Researcher: Which surface of the target does this binder cover? The target is the conjugal transfer protein TraR from Pseudoalteromonas, possibly just one domain of it, and the binder is a nanobody.

Target sequence: MHHQKILNDEIAQVKLHILTMLSQSAYPAHQHLIKILNSTANNEWLDCAAQKLGPEYALLINRMTKLEAAVSQIEIGQYGYCCDCEEKISAKLLEQDPAIQRCTKCAS

Starting nanobody: DVQLVESGGGLVQPGGSLRLSCAASESISSNVLMAWYRQGPGEQRELVAVILGSGSADYADSVKGRFTISRDNAKNMVYLLMSNLRPEDTAVYYCNRGLARPWGQGTQVTVSS

Modeller: It covers mainly two helical stretches of TraR. One presents Glu10, Gln13, Val14, His17 and Thr20 to the nanobody's three CDR loops and its framework Tyr37. The other offers hydrophobic Leu59 and Leu60 and positively charged Arg63 and Lys66, met by CDR2 and the framework. Numbering is sequential along each chain, with no antibody scheme. All structures and binding changes here are computed from predicted interfaces, not measured.

Researcher: What does L33Y, in CDR1, do?

Modeller: Predicted binding is much weaker than for the starting design. The binder's Leu33 rests against the target's Gln13, Val14 and His17, and with tyrosine the complex cannot be modelled reliably. The ring may be too bulky for that spot.

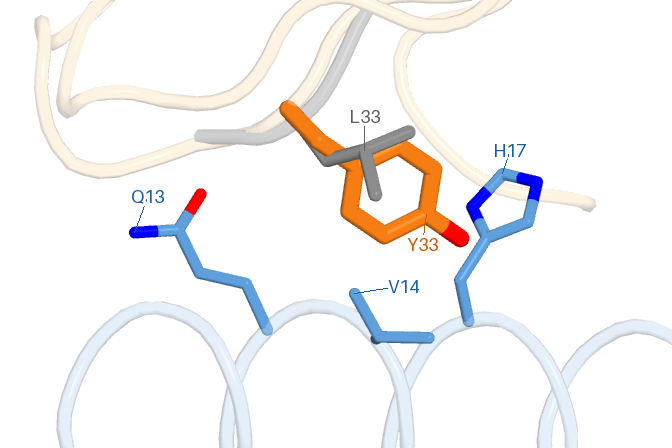
L33Y laid onto the earlier pose, with the old side chain in gray, the new one in orange and the target's Gln13, Val14 and His17 in blue. These views use one predicted model apiece and draw its polar contacts as dashes; the description keeps to bonds found in a majority of the models.

Researcher: And D58S, in CDR2?

Modeller: The calculation strongly disfavors it. The binder's Asp58 forms salt bridges with the target's Arg63 and Lys66. Serine has no charge to offer them, which probably explains why no dependable binding arrangement emerges.

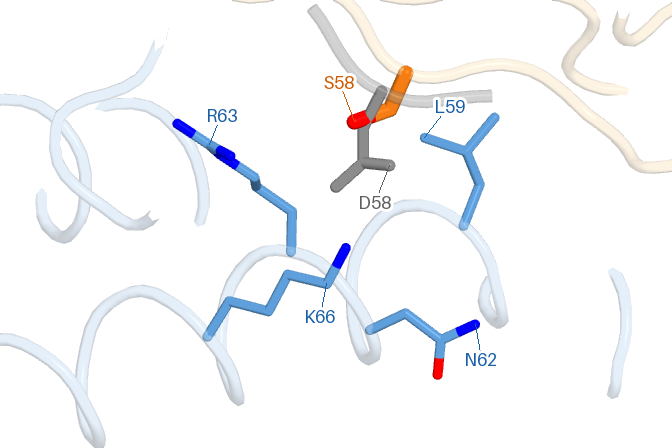
D58S beside the target's Leu59, Asn62, Arg63 and Lys66.

Researcher: What about D58R/N96L, which also changes CDR3?

Modeller: That variant is expected to be a weaker binder. The nanobody sits differently, and its Arg58 hydrogen-bonds to the backbone of the target's Gly77 and lies against Gln78. The binder's Asn96 only grazes the target's His17, and leucine there makes no consistent contact. Repulsion from Arg63 and Lys66 could drive the shift, though the two replacements cannot be separated.

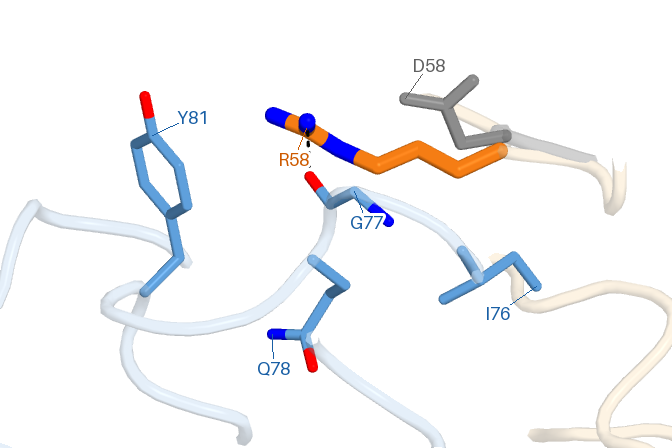
D58R, with the old binder laid onto the new pose, near the target's Ile76, Gly77, Gln78 and Tyr81.

Researcher: How does V32I/D58E, in CDR1 and CDR2, fare?

Modeller: Predicted binding is stronger, and this becomes the best design so far. The binder's Glu58 keeps the salt bridges to Arg63 and Lys66, and adds a hydrogen bond to the target's Asn62 and packing against its Leu59. Ile32, like the valine before it, only brushes the target's Gln13. Glutamate's extra reach is a plausible cause, but neither replacement appears alone, so the gain belongs to the pair.

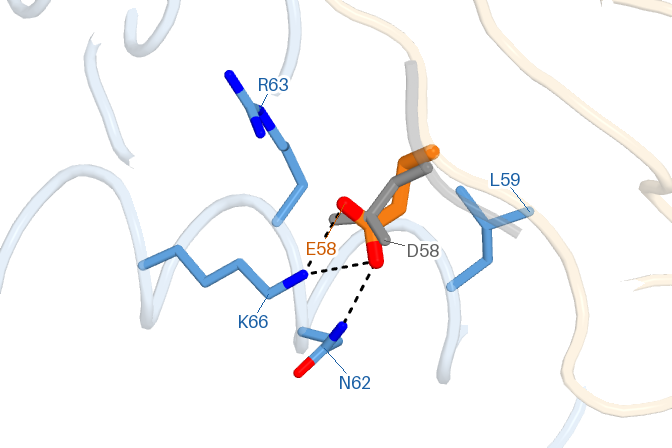
D58E with the target's Leu59, Asn62, Arg63 and Lys66.

Researcher: With both carried forward, what does L33I do?

Modeller: It is disfavored by the calculation relative to the best design so far. Isoleucine meets the same target residues as leucine, Gln13, Val14 and His17, so the contacts alone do not explain the loss. Branching closer to the backbone may give it a poorer fit.

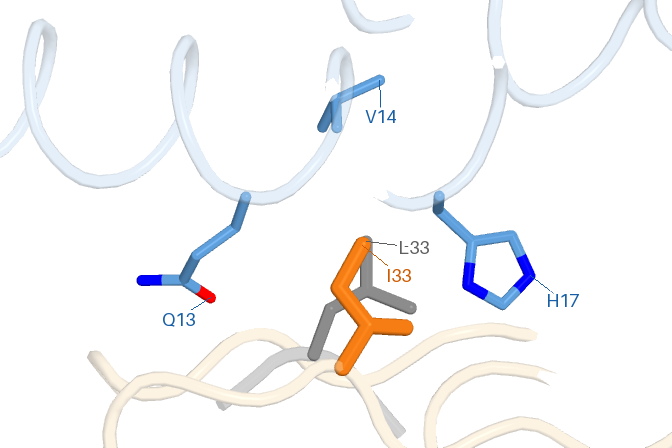
L33I against the target's Gln13, Val14 and His17.

Researcher: And S56E/L99F, in CDR2 and CDR3?

Modeller: This is expected to be a far weaker binder, and its placement on the target is uncertain. The binder's Ser56 hydrogen-bonds to the target's Glu10, so a glutamate there would bring like charges together. The binder's Leu99 lies against Thr20 and Met21, its backbone bonded to Gln24, and phenylalanine might crowd them. Either replacement, or both, could be responsible.

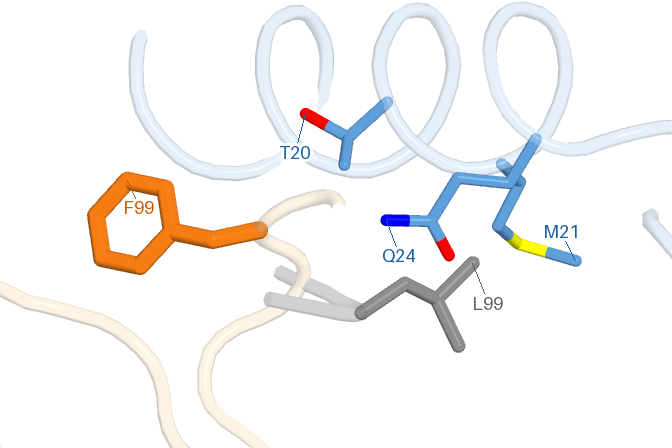
L99F laid onto the earlier pose, near the target's Thr20, Met21 and Gln24.

Researcher: What happens with G98R/L99I, both in CDR3?

Modeller: Predicted binding is again much weaker, with no trustworthy model of the complex. The binder's Gly98 just skims the target's His17 and Thr20. Arginine adds bulk and charge there, while isoleucine alters the neighbor facing Thr20 and Met21. The loop may no longer lie properly against the helix, but neither replacement can be singled out.

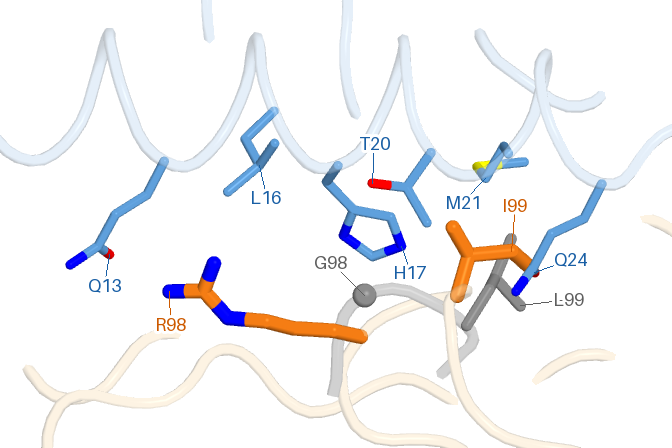
G98R/L99I with the target's Gln13, Leu16, His17, Thr20, Met21 and Gln24.

Researcher: What about E58A?

Modeller: It is heavily disfavored by the calculation. Alanine can supply neither glutamate's salt bridges to the target's Arg63 and Lys66 nor its hydrogen bond to Asn62, and the nanobody finds no convincing position. As with serine, losing the acid is the likely problem.

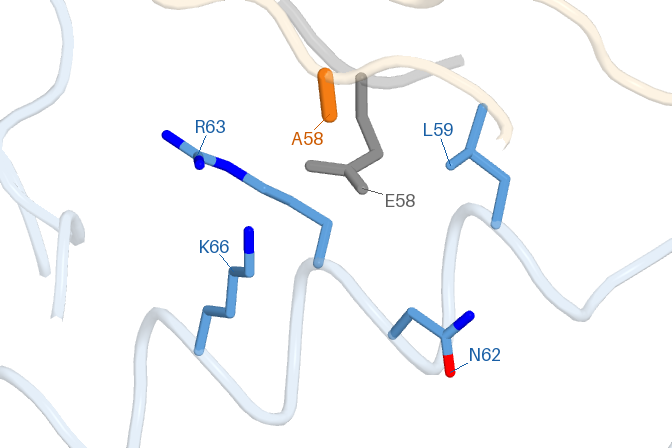
E58A near the target's Leu59, Asn62, Arg63 and Lys66.

Researcher: And L33S?

Modeller: Expect a much weaker binder, for which the prediction settles on no clear arrangement. A small polar serine probably leaves unfilled the space that leucine occupies against the target's Gln13, Val14 and His17. So shrinking this side chain is costly, as is enlarging it to tyrosine.

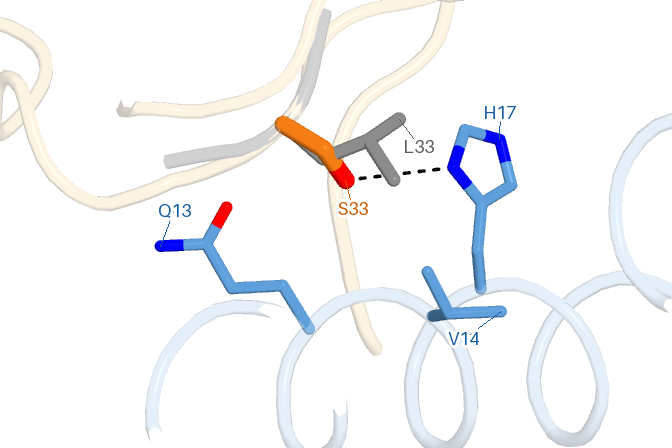
L33S facing the target's Gln13, Val14 and His17.

Researcher: What does A100L, in CDR3, do?

Modeller: Predicted binding is essentially unchanged, and the best design so far keeps its alanine. That residue only grazes the target's Gln24, and leucine makes no lasting contact. The added hydrophobic surface seems to have nothing to bury itself against.

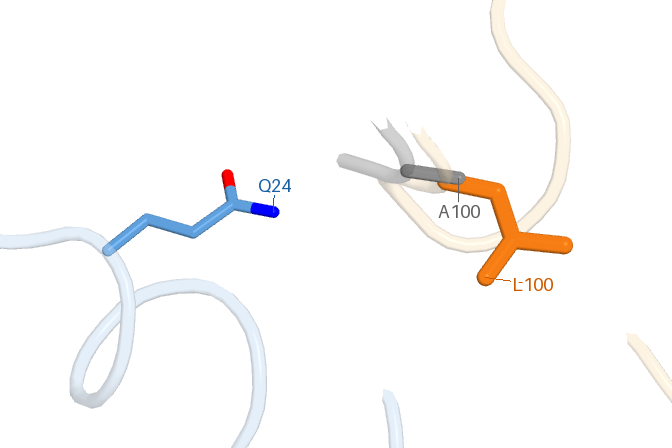
A100L near the target's Gln24.

Researcher: How does E58I fare?

Modeller: The calculation disfavors it by a wide margin, and the binding geometry is unresolved. Isoleucine could in principle take over glutamate's packing against the target's Leu59, but it cannot pair with Arg63 or Lys66 or hydrogen-bond to Asn62. Hydrophobic bulk appears to be no substitute for the charge.

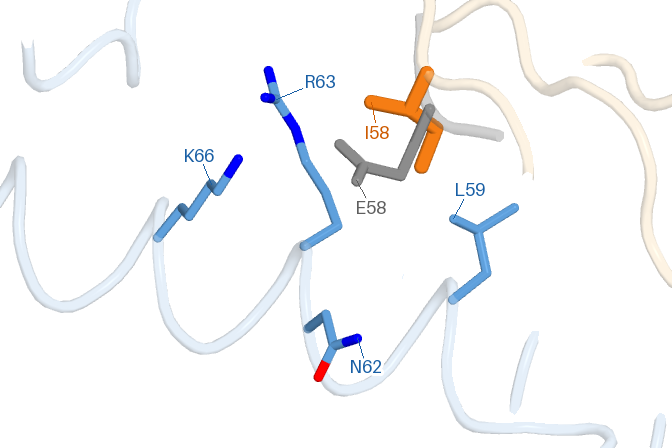
E58I beside the target's Leu59, Asn62, Arg63 and Lys66.

Researcher: And I32Q/E58W?

Modeller: Predicted binding is far weaker, with no reliable placement. Glutamine replaces a residue that hardly reaches the target's Gln13, while tryptophan puts a large neutral ring where the salt bridges to Arg63 and Lys66 form. The result fits the other variants lacking an acid at binder position 58, though Gln32 may contribute.

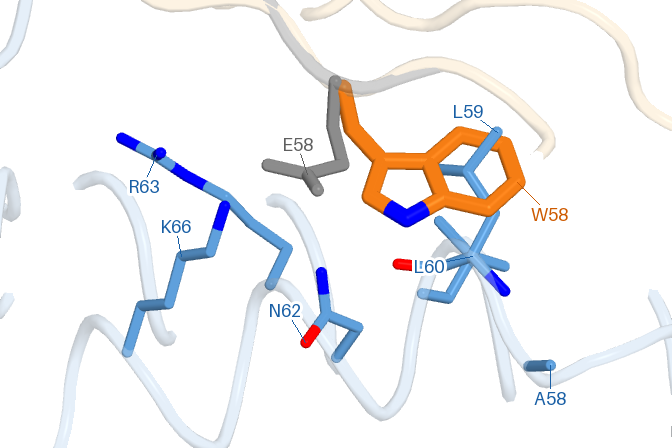
E58W laid onto the earlier pose, among the target's Ala58, Leu59, Leu60, Asn62, Arg63 and Lys66.

Researcher: What about L99G?

Modeller: The calculation favors it, making it the best design so far. The binder gives up leucine's packing on the target's Thr20 and Met21, but Gly99 keeps the backbone hydrogen bond to Gln24 and gains another to His17. Glycine's small size and flexibility may let the CDR3 backbone approach the helix more closely. That would fit the earlier phenylalanine and isoleucine variants, although each carries another replacement.

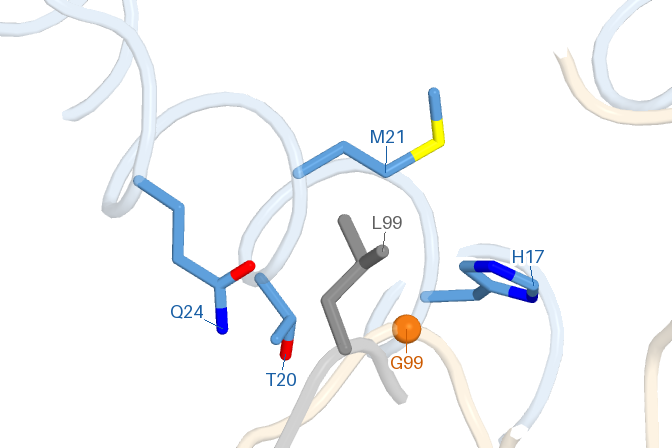
L99G with the target's His17, Thr20, Met21 and Gln24.

Researcher: Keeping that glycine, what does Y59D, in CDR2, do?

Modeller: It is expected to be a stronger binder, and takes over as the best design so far. The binder's residue 59 makes only glancing contact with the target's Leu59, whether as tyrosine or aspartate, so the contacts do not explain the gain. Extra negative charge in the loop facing Arg63 and Lys66 might help, but no salt bridge from Asp59 is seen.

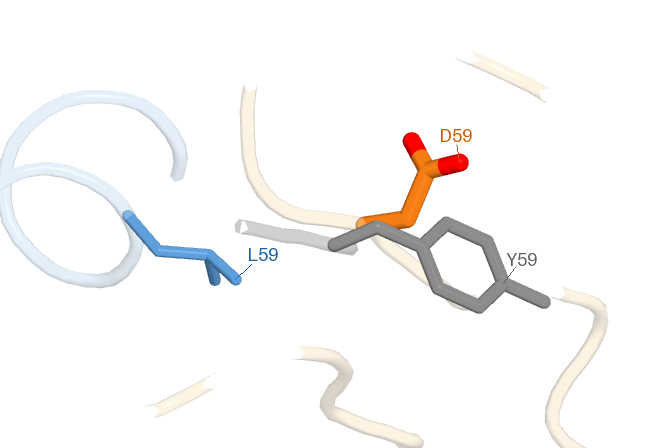
Y59D near the target's Leu59.

Researcher: And G98H on top of that?

Modeller: Predicted binding is weaker. Glycine only skims the target's Leu16, His17 and Thr20, whereas histidine presses against Leu16 and His17, and the interface rearranges. The binder's Leu33 and Ser54 gain backbone hydrogen bonds to Gln13 and Glu10 respectively, and its Leu47 reaches His17. However, its Tyr37 leaves the target's Met21, and its Leu52 and Gly53 lose their hold on Gln13. The added side chain seems to nudge the nanobody out of a better fit.

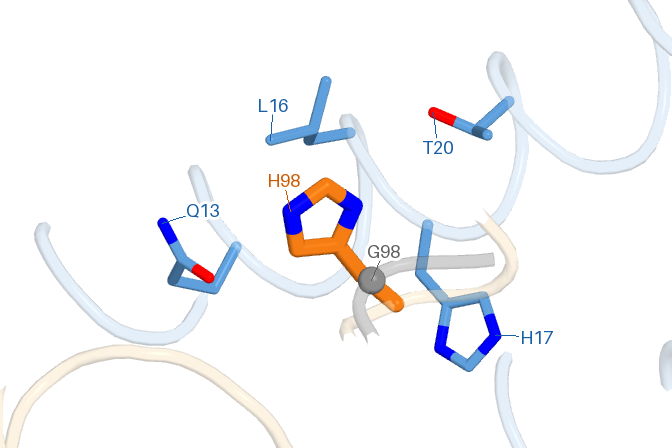
G98H beside the target's Gln13, Leu16, His17 and Thr20.

Researcher: What does L33W do?

Modeller: It is strongly disfavored by the calculation. Tryptophan still meets the target's Gln13 and His17 but loses Val14. As with G98H, the binder's Tyr37 parts from Met21, and its Leu52 and Gly53 from Gln13. Its Leu47 gains contact with the target's His17, and its Ser56 with Gln96 and Asp97, apparently without compensating. The ring is probably too large for the space leucine fills.

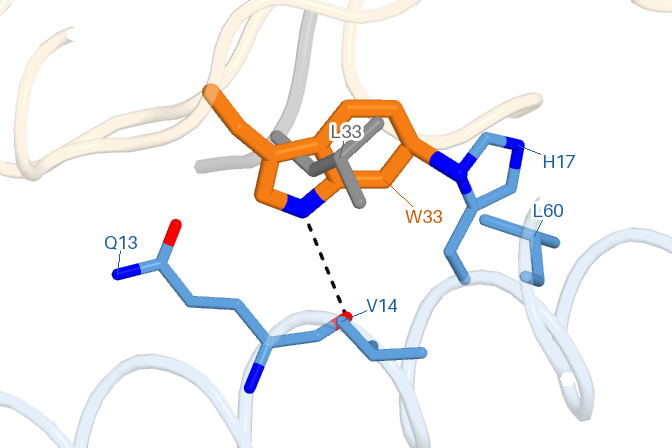
L33W with the target's Gln13, Val14, His17 and Leu60.

Researcher: Which design is best overall?

Modeller: The one carrying V32I/D58E/Y59D/L99G. Its predicted binding is much stronger than the starting nanobody's, and its interface is modelled with confidence.

Final nanobody: DVQLVESGGGLVQPGGSLRLSCAASESISSNILMAWYRQGPGEQRELVAVILGSGSAEDADSVKGRFTISRDNAKNMVYLLMSNLRPEDTAVYYCNRGGARPWGQGTQVTVSS

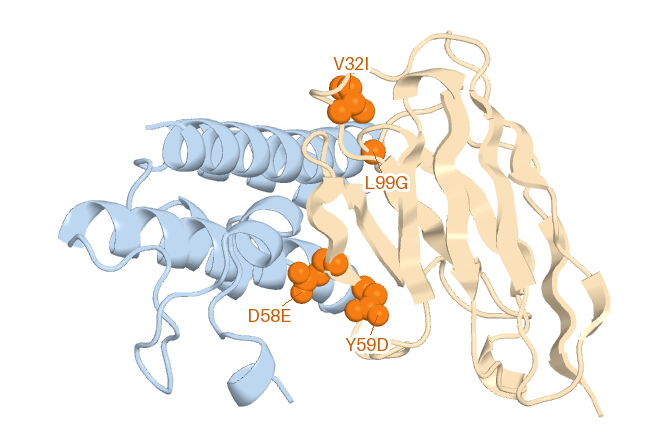
The whole final complex, with the target in pale blue, the binder in pale orange and the side chains that differ from the start as orange spheres.

Researcher: So what does this target want from a binder?

Modeller: The predictions favor an acid at binder position 58, facing the target's Arg63 and Lys66, with glutamate also reaching Asn62 and Leu59. At binder position 33 they favor leucine against Gln13, Val14 and His17, over isoleucine and especially over serine, tyrosine or tryptophan. In CDR3 they favor glycine at 98 and 99, where the backbone of Gly99 bonds to the target's His17. They also prefer aspartate to tyrosine at binder position 59, for unclear reasons.

Other contacts support the final model, though no variant tests them individually. The binder's Ser54 and Ser56 hydrogen-bond to Glu10, its Leu52 and Gly53 hold Gln13, and its Tyr37 bonds to His17. Its Leu47 and Val50 cover the target's Leu59, its Tyr37 and Trp103 meet Met21, and its Arg101 engages Gln24.

In the binder, the predictions argue against a neutral or positive residue at 58, a change of size or shape at 33, and bulk at 98 and 99. An acid facing the target's Glu10 is also suspect, though it appears only alongside another replacement.